Minibinder mutations against a cathepsin propeptide inhibitor domain-containing protein

A helical cysteine, flanked by alanine and glycine, was the most distinctive residue of the site on this target, a cathepsin propeptide inhibitor domain-containing protein from Dryophthorinae.

Target sequence, possibly a single domain: MSNLLSVDEEWANFKTKFNKSYESEEESQKRYEIFKENYHKVLEHNKKYEAGEVTSSLAINQFSDQSSDEFSSQACGLKCGLKATGLKSTAPQ

Starting minibinder, 84 residues: QSSSPRAQMIINIIQTITQVYYGDEGWKQMLKKQSGDKLIDMFSPLILLADDELKKDPNPKELRKASKDLSKVLDDLKKKVASQ

Modelled complex:
Amino acid sequence: MSNLLSVDEEWANFKTKFNKSYESEEESQKRYEIFKENYHKVLEHNKKYEAGEVTSSLAINQFSDQSSDEFSSQACGLKCGLKATGLKSTAPQ
Amino acid sequence: QSSSPRAQMIINIIQTITQVYYGDEGWKQMLKKQSGDKLIDMFSPLILLADDELKKDPNPKELRKASKDLSKVLDDLKKKVASQ
Repeated sequence: MSNLLSVDEEWANFKTKFNKSYESEEESQKRYEIFKENYHKVLEHNKKYEAGEVTSSLAINQFSDQSSDEFSSQACGLKCGLKATGLKSTAPQ
Repeated sequence: QSSSPRAQMIINIIQTITQVYYGDEGWKQMLKKQSGDKLIDMFSPLILLADDELKKDPNPKELRKASKDLSKVLDDLKKKVASQ
């Protein structure tokens, strides 16, 4: 039988797996639309993985309901924290 | 020629991650701050961001290299997490 889930089934699984709870129906609808975009990007990337064009596959994760702009802000914070840690961790022996 | 500001931001983030990861004790320090699963989850959407920017300019050498480097980090991190 086909194992490919509909985007709605993937959305339900995502919310359960990552304990997502949204404050309003409006926010829930916004997050659903973002999730659908990210899900399709993951599928597209994984086609490249299967073709040997990239070295790792991707999966839906806790950030899959975030827009590119929202995630970029978090990634900038991650970069800054890692950069500071790297400077200290390369300190003298 | 030069990458867009958004592409350069993505390159800078990825290069910082790969430099720290392969630096002295780097991946061990990353795992002290965050679980391996959480790091895998954070690195995956960075690859998606790079994919989006590559659609706009399919031949920026720096972005393509950065994306490939992060994919290698992601694969190595998955192996380290699975071995523990």

Every structure and outcome here was a prediction, with no measured affinity behind it. Each design was made from, and compared with, the best binder so far, called the reference. All mutations were in the binder.

1. R6->I + L49->R ranked worse than the starting design. The pair removed a positive charge from helix 1 and put one in place of a leucine in helix 3. Neither this design nor the start could be placed reliably on the target, so no contact explained the loss.

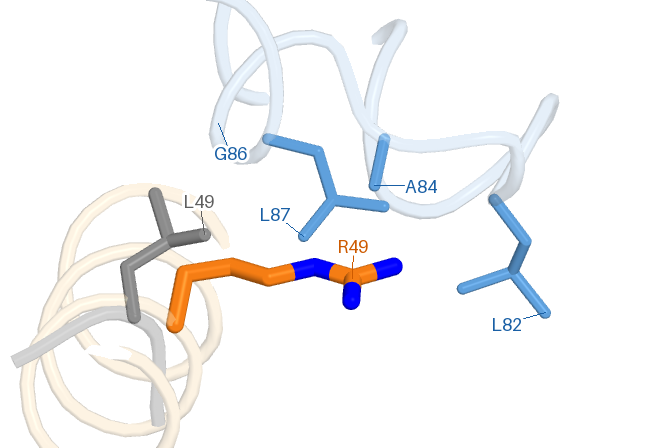
L49->R is overlaid near target L82, A84, G86 and L87, with the old side chain gray, the new one orange and target residues blue. These views use one predicted model apiece and draw its polar contacts as dashes; only those that persist from model to model count as bonds in the text.

2. Q29->E + S71->I probably ranked worse. Helix 2 gained an acid, and helix 4 traded a small hydroxyl for a branched hydrophobic group. The binding mode remained uncertain, and the start stayed as the reference.

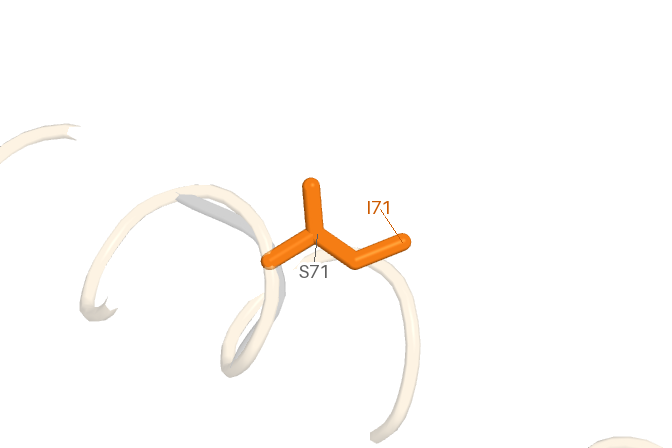
S71->I is overlaid, with no target residue close enough to draw.

3. With N12->D + Q29->E, the ranking was about the same. Turning amides in helices 1 and 2 into acids of similar shape did not settle the binder on the target, and neither mutation was kept.

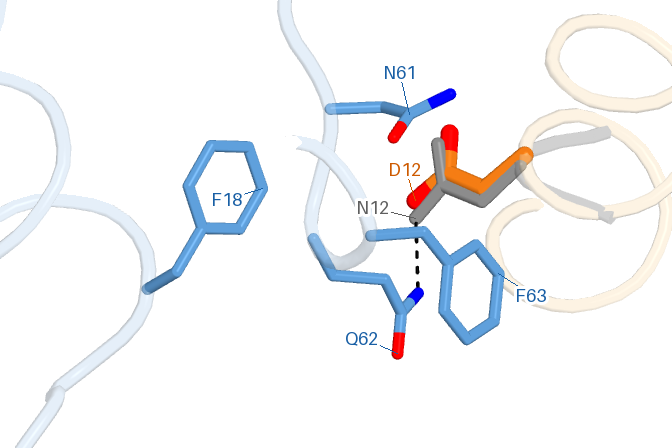
N12->D is overlaid near target F18, N61, Q62 and F63.

4. D41->T ranked worse. It replaced a helix 3 carboxylate with a neutral, beta-branched side chain, but without a trustworthy model of the complex the cause was unclear.

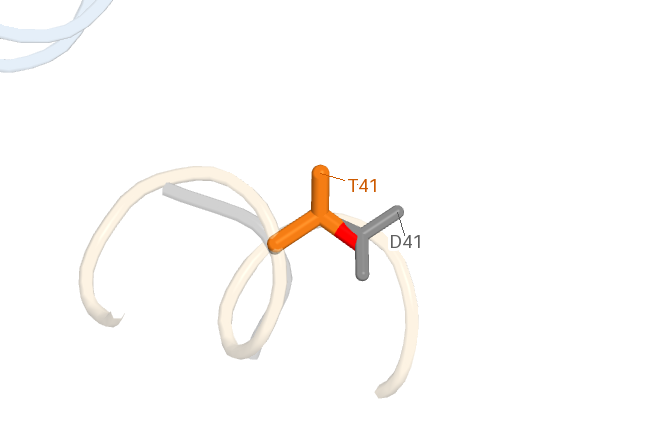
D41->T is overlaid, with no target residue within drawing range.

5. L49->K produced a design that ranked worse, again with no dependable placement. Both designs with a positive charge at this helix 3 position had now lost ground, which suggested that the hydrophobic leucine suited it better.

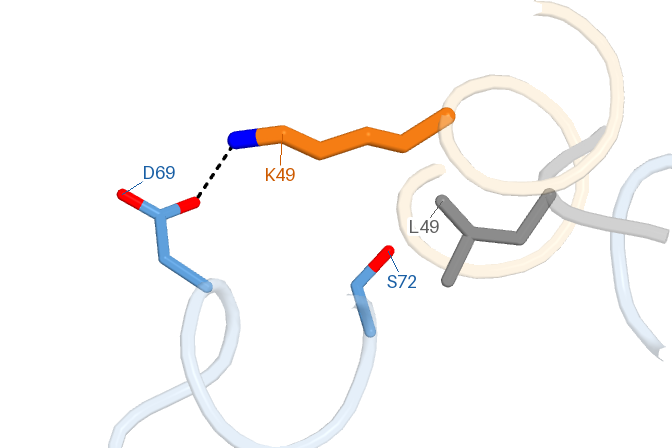
L49->K is overlaid near target D69 and S72.

6. After M9->T, the binder ranked worse. Threonine offered helix 1 less nonpolar surface and a lower helix propensity than methionine. Either could have mattered, but the complex was too uncertain to tell.

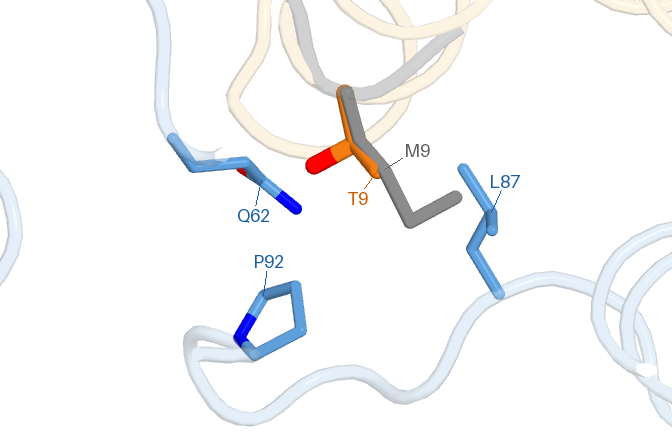
M9->T is overlaid near target Q62, L87 and P92.

7. I17->F + S44->A ranked worse. The pair added an aromatic ring to helix 1 and removed a hydroxyl from helix 3. There were no reliable contacts to interpret, and the reference was still the start.

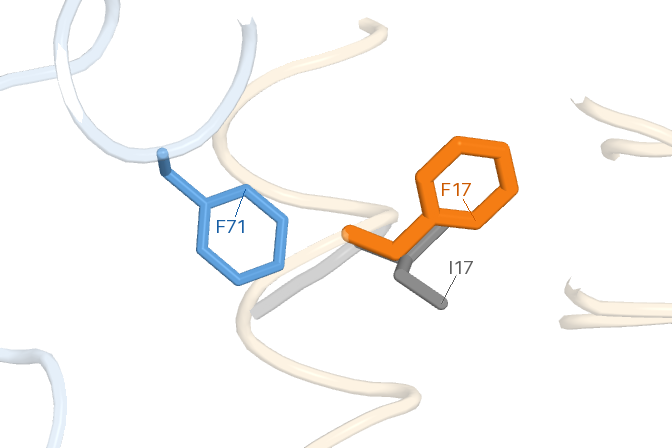
I17->F is overlaid near target F71.

8. T16->I ranked better and became the reference. The binder now took a well-defined position, with I16 in helix 1 resting against target K79 and K83. Lysine has a long nonpolar stem beneath its charged tip, and isoleucine probably covered those stems better than the smaller, partly polar threonine could.

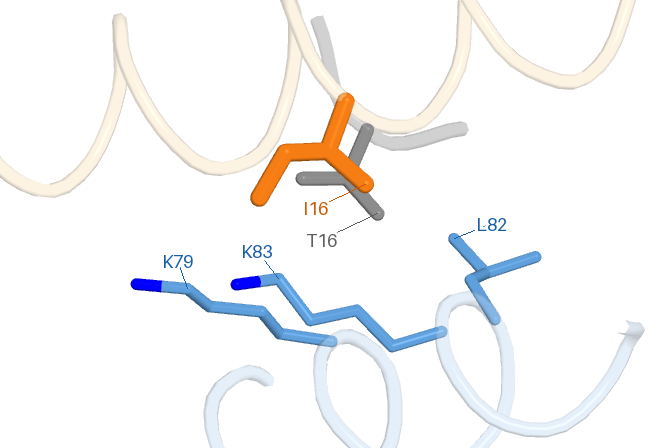
T16->I is shown with target K79, L82 and K83.

9. Q29->L ranked far worse and was set aside. Binder Q29, in helix 2, had made no lasting contact with the target, yet with leucine there the complex lost its defined arrangement. The contacts did not account for this.

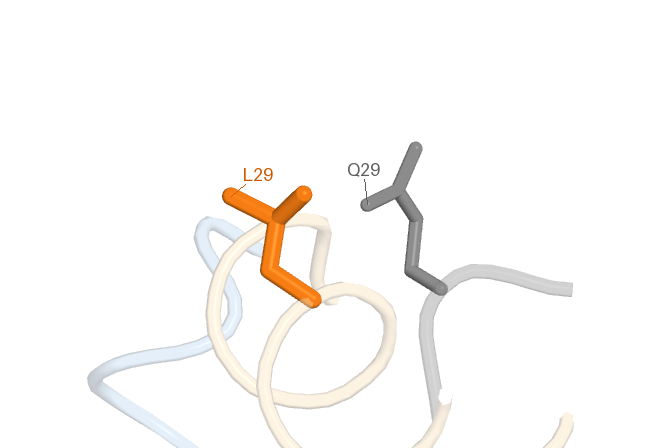
Q29->L is overlaid, with no target residue near enough to show.

10. The pair V20->I + D41->E ranked far worse. In the reference, binder V20 lay against target L87, while binder D41 nestled against target N61 and F63 and hydrogen-bonded to N61 through its own backbone. Each mutation added only a methylene group, yet the binder could no longer be placed with confidence. One or both sites may have been too snug for the extra bulk.

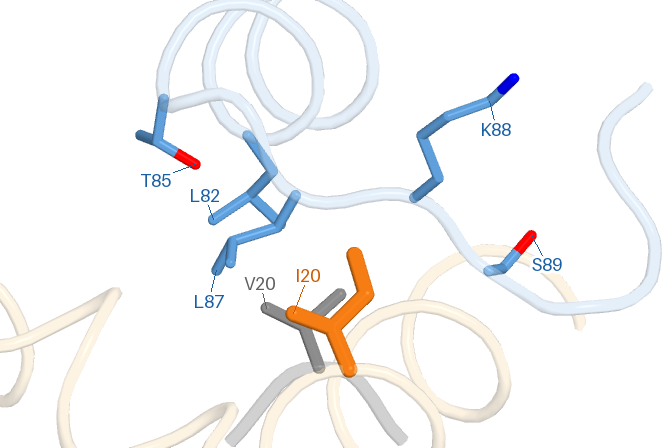
V20->I is shown with target L82, T85, L87, K88 and S89.

11. With D52->K, the design ranked far worse. Binder D52, in helix 3, had only grazed target K41, but reversing its charge left the binding mode unresolved. Repulsion between the two lysines was a plausible cause, since charges can interact without close packing.

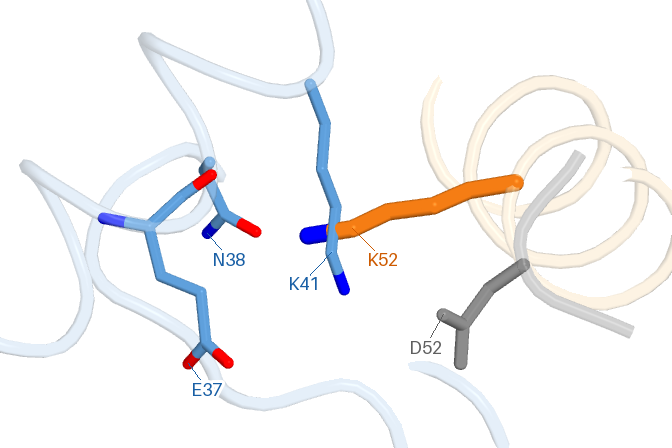
D52->K is overlaid near target E37, N38 and K41.

12. K38->Y ranked better and was carried forward alongside I16. The helix 3 lysine had lacked a consistent partner, whereas the tyrosine leaned on target F63. Its ring probably gave that loop phenylalanine a broader, more rigid surface than a flexible charged chain could offer.

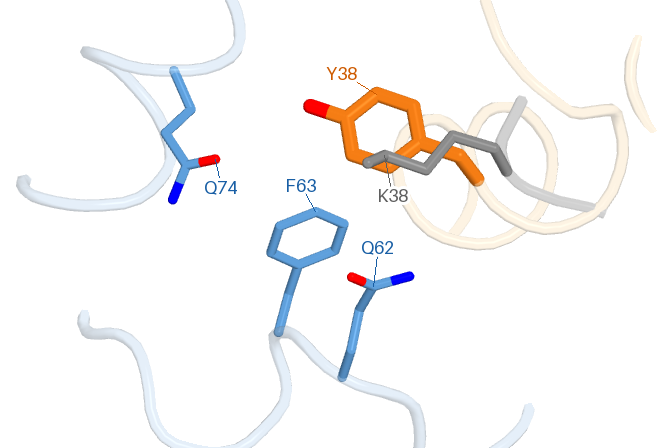
K38->Y is shown with target Q62, F63 and Q74.

13. Q29->L + P45->S ranked far better, and both mutations entered the reference. In helix 3, P45 had rested on target F71. The serine kept that contact, reached target F63 and formed a hydrogen bond to target N61. Removing proline may also have made the helix more regular. Binder L29 just brushed target T85, where glutamine had held no regular contact. The new contacts and the result of design 9 made serine the likelier contributor, but it was never tried alone, so the gain belonged to the pair.

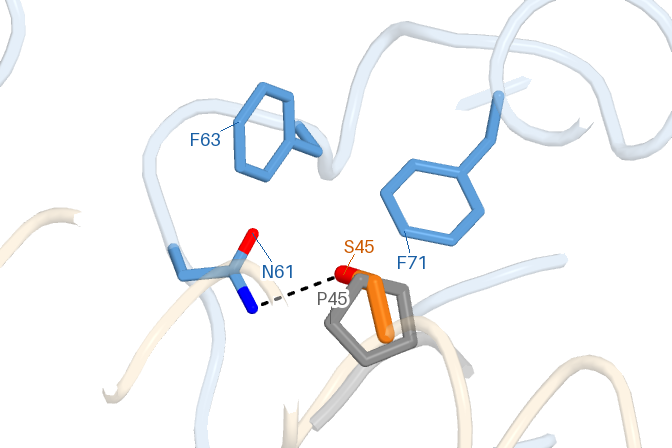
P45->S is shown with target N61, F63 and F71.

14. L46->D ranked far worse. Binder L46, in helix 3, had pressed against target F71, and with aspartate no convincing complex emerged. The likely cost was losing a hydrophobic contact while bringing a strongly hydrated carboxylate up to a nonpolar ring.

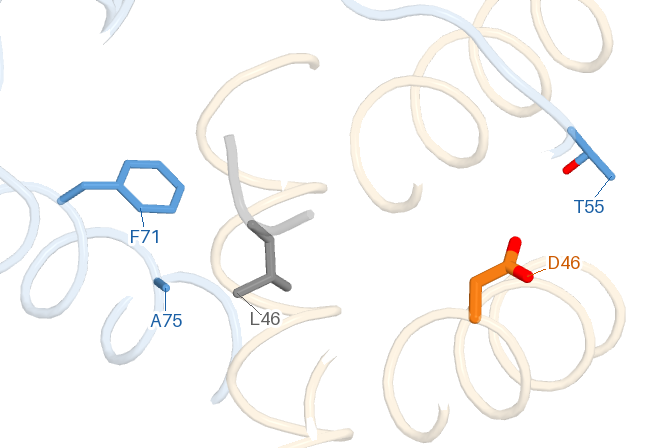
L46->D is overlaid near target T55, F71 and A75.

15. Together, I17->N + I47->F ranked far worse. Binder I17 had lightly touched target L78 and L82, and the asparagine lay against target K79 instead. Binder F47 kept the isoleucine's contact with target L58 and added target H45. Elsewhere in helix 3, Y38 reached target Q62 and D51 formed a salt bridge with target K48. Helix 1, however, lost the hydrogen bonds from R6 to target S72 and from N12 to target K79, along with the packing of M9 against target C76. The gains along helix 3 apparently failed to offset a loosened helix 1, though neither mutation could be blamed alone.

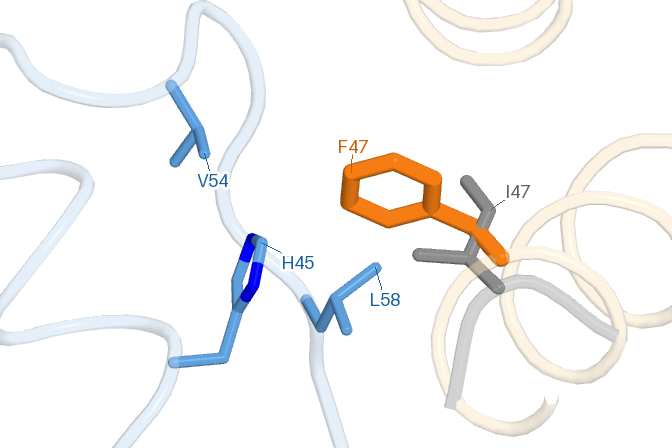
I47->F is shown with target H45, V54 and L58.

16. G23->M + K78->R ranked better and gave the next reference. Binder position 23, in a loop, had no persistent target contact before or after. In helix 4, R78 preserved the lysine's hydrogen bond to the backbone of target S57 but lost the one to target S56, which now bonded to the backbone of binder S71. Helix 4 may have seated more favorably, or replacing glycine may have steadied the loop; the two effects were not separated.

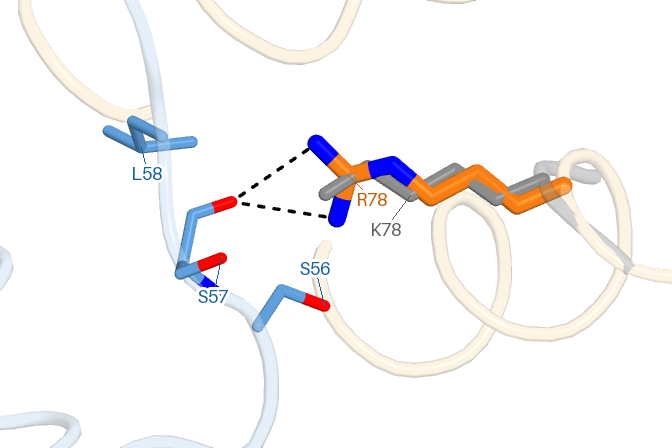
K78->R is shown with target S56, S57 and L58.

17. S45->L left the design ranking far worse. Leucine still met target F63 and F71 but could not supply the serine's hydrogen bond to target N61. Proline had lacked that bond too, so the position seemed to favor a small polar side chain despite its aromatic neighbors.

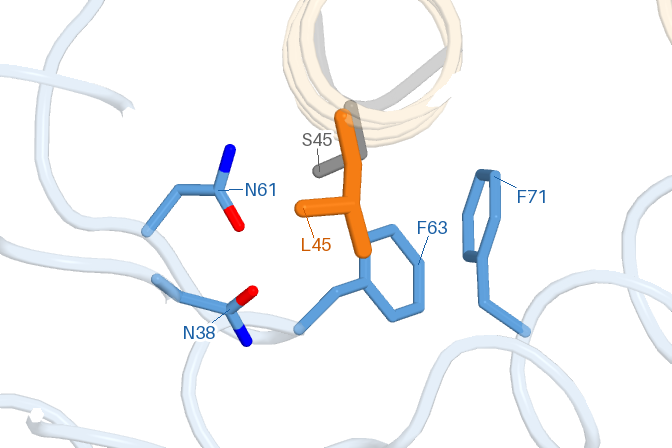
S45->L is shown with target N38, N61, F63 and F71.

18. D51->E left the ranking essentially unchanged and was not adopted. Both acids hydrogen-bonded from helix 3 to target H45, and the longer glutamate also lay against that histidine. The added packing brought no evident benefit.

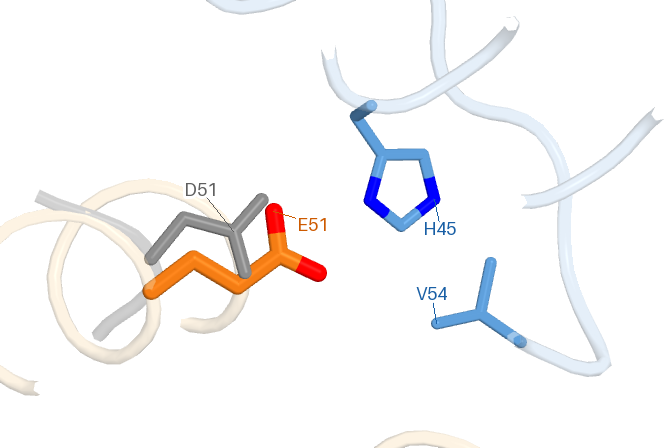
D51->E is shown with target H45 and V54.

19. S71->I ranked about level with the reference, so serine stayed. The backbone hydrogen bond from this helix 4 position to target S56 gave way to a nonpolar contact with target V54, apparently an even trade.

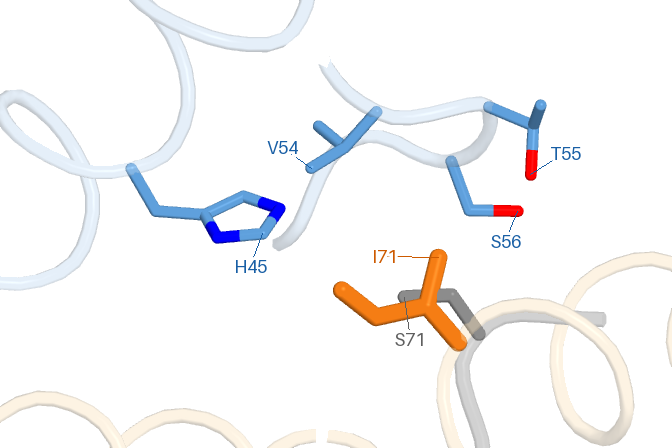
S71->I is shown with target H45, V54, T55 and S56.

Design 16 was the best overall and ranked far better than the start, with a confidently predicted interface. It carried T16->I + G23->M + Q29->L + K38->Y + P45->S + K78->R.

Final sequence: QSSSPRAQMIINIIQIITQVYYMDEGWKLMLKKQSGDYLIDMFSSLILLADDELKKDPNPKELRKASKDLSKVLDDLRKKVASQ

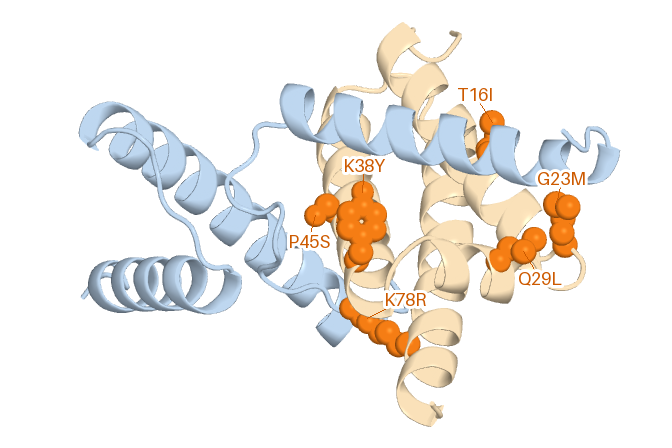
The whole final complex is shown with the target pale blue, the binder pale orange and side chains that differ from the start as orange spheres.

The predictions favored a binder whose helix 3 covered target F63 and F71 with aromatic and hydrophobic side chains. Binder Y38 met the first ring, L46 and L49 met the second, and M42, which was never varied, spanned both. Within that patch, a small hydrogen-bonding residue was preferred at binder position 45, where serine joined the backbone of D41 in engaging target N61. Binder I47 and L48 extended the nonpolar surface to target L58. Farther along, either acid at binder position 51 suited target H45, while binder D52 and K55 formed salt bridges with target K41 and E44, respectively.

On helix 1, the favored design presented a hydrophobic face of M9, I13, I16, I17 and V20 to the target helix bearing C76, K79, L82 and K83, with the most direct support for isoleucine at position 16. Binder R6 added polar links to target D69 and S72, as did binder N12 to target K79. Helix 2 lay against target L82 and T85, and helix 4 hydrogen-bonded to the target loop at S56 and S57 through its S71, D75 and R78.

The single changes that the predictions disfavored were lysine at binder position 49 or 52, aspartate at 46, leucine at 45 and threonine at 9 or 41. V20->I + D41->E and I17->N + I47->F were strongly disfavored as pairs, so neither a conservative substitution nor an added contact guaranteed better predicted binding. Leucine at binder position 29 depended on context, faring badly alone and well in a binder that also carried Y38 and S45.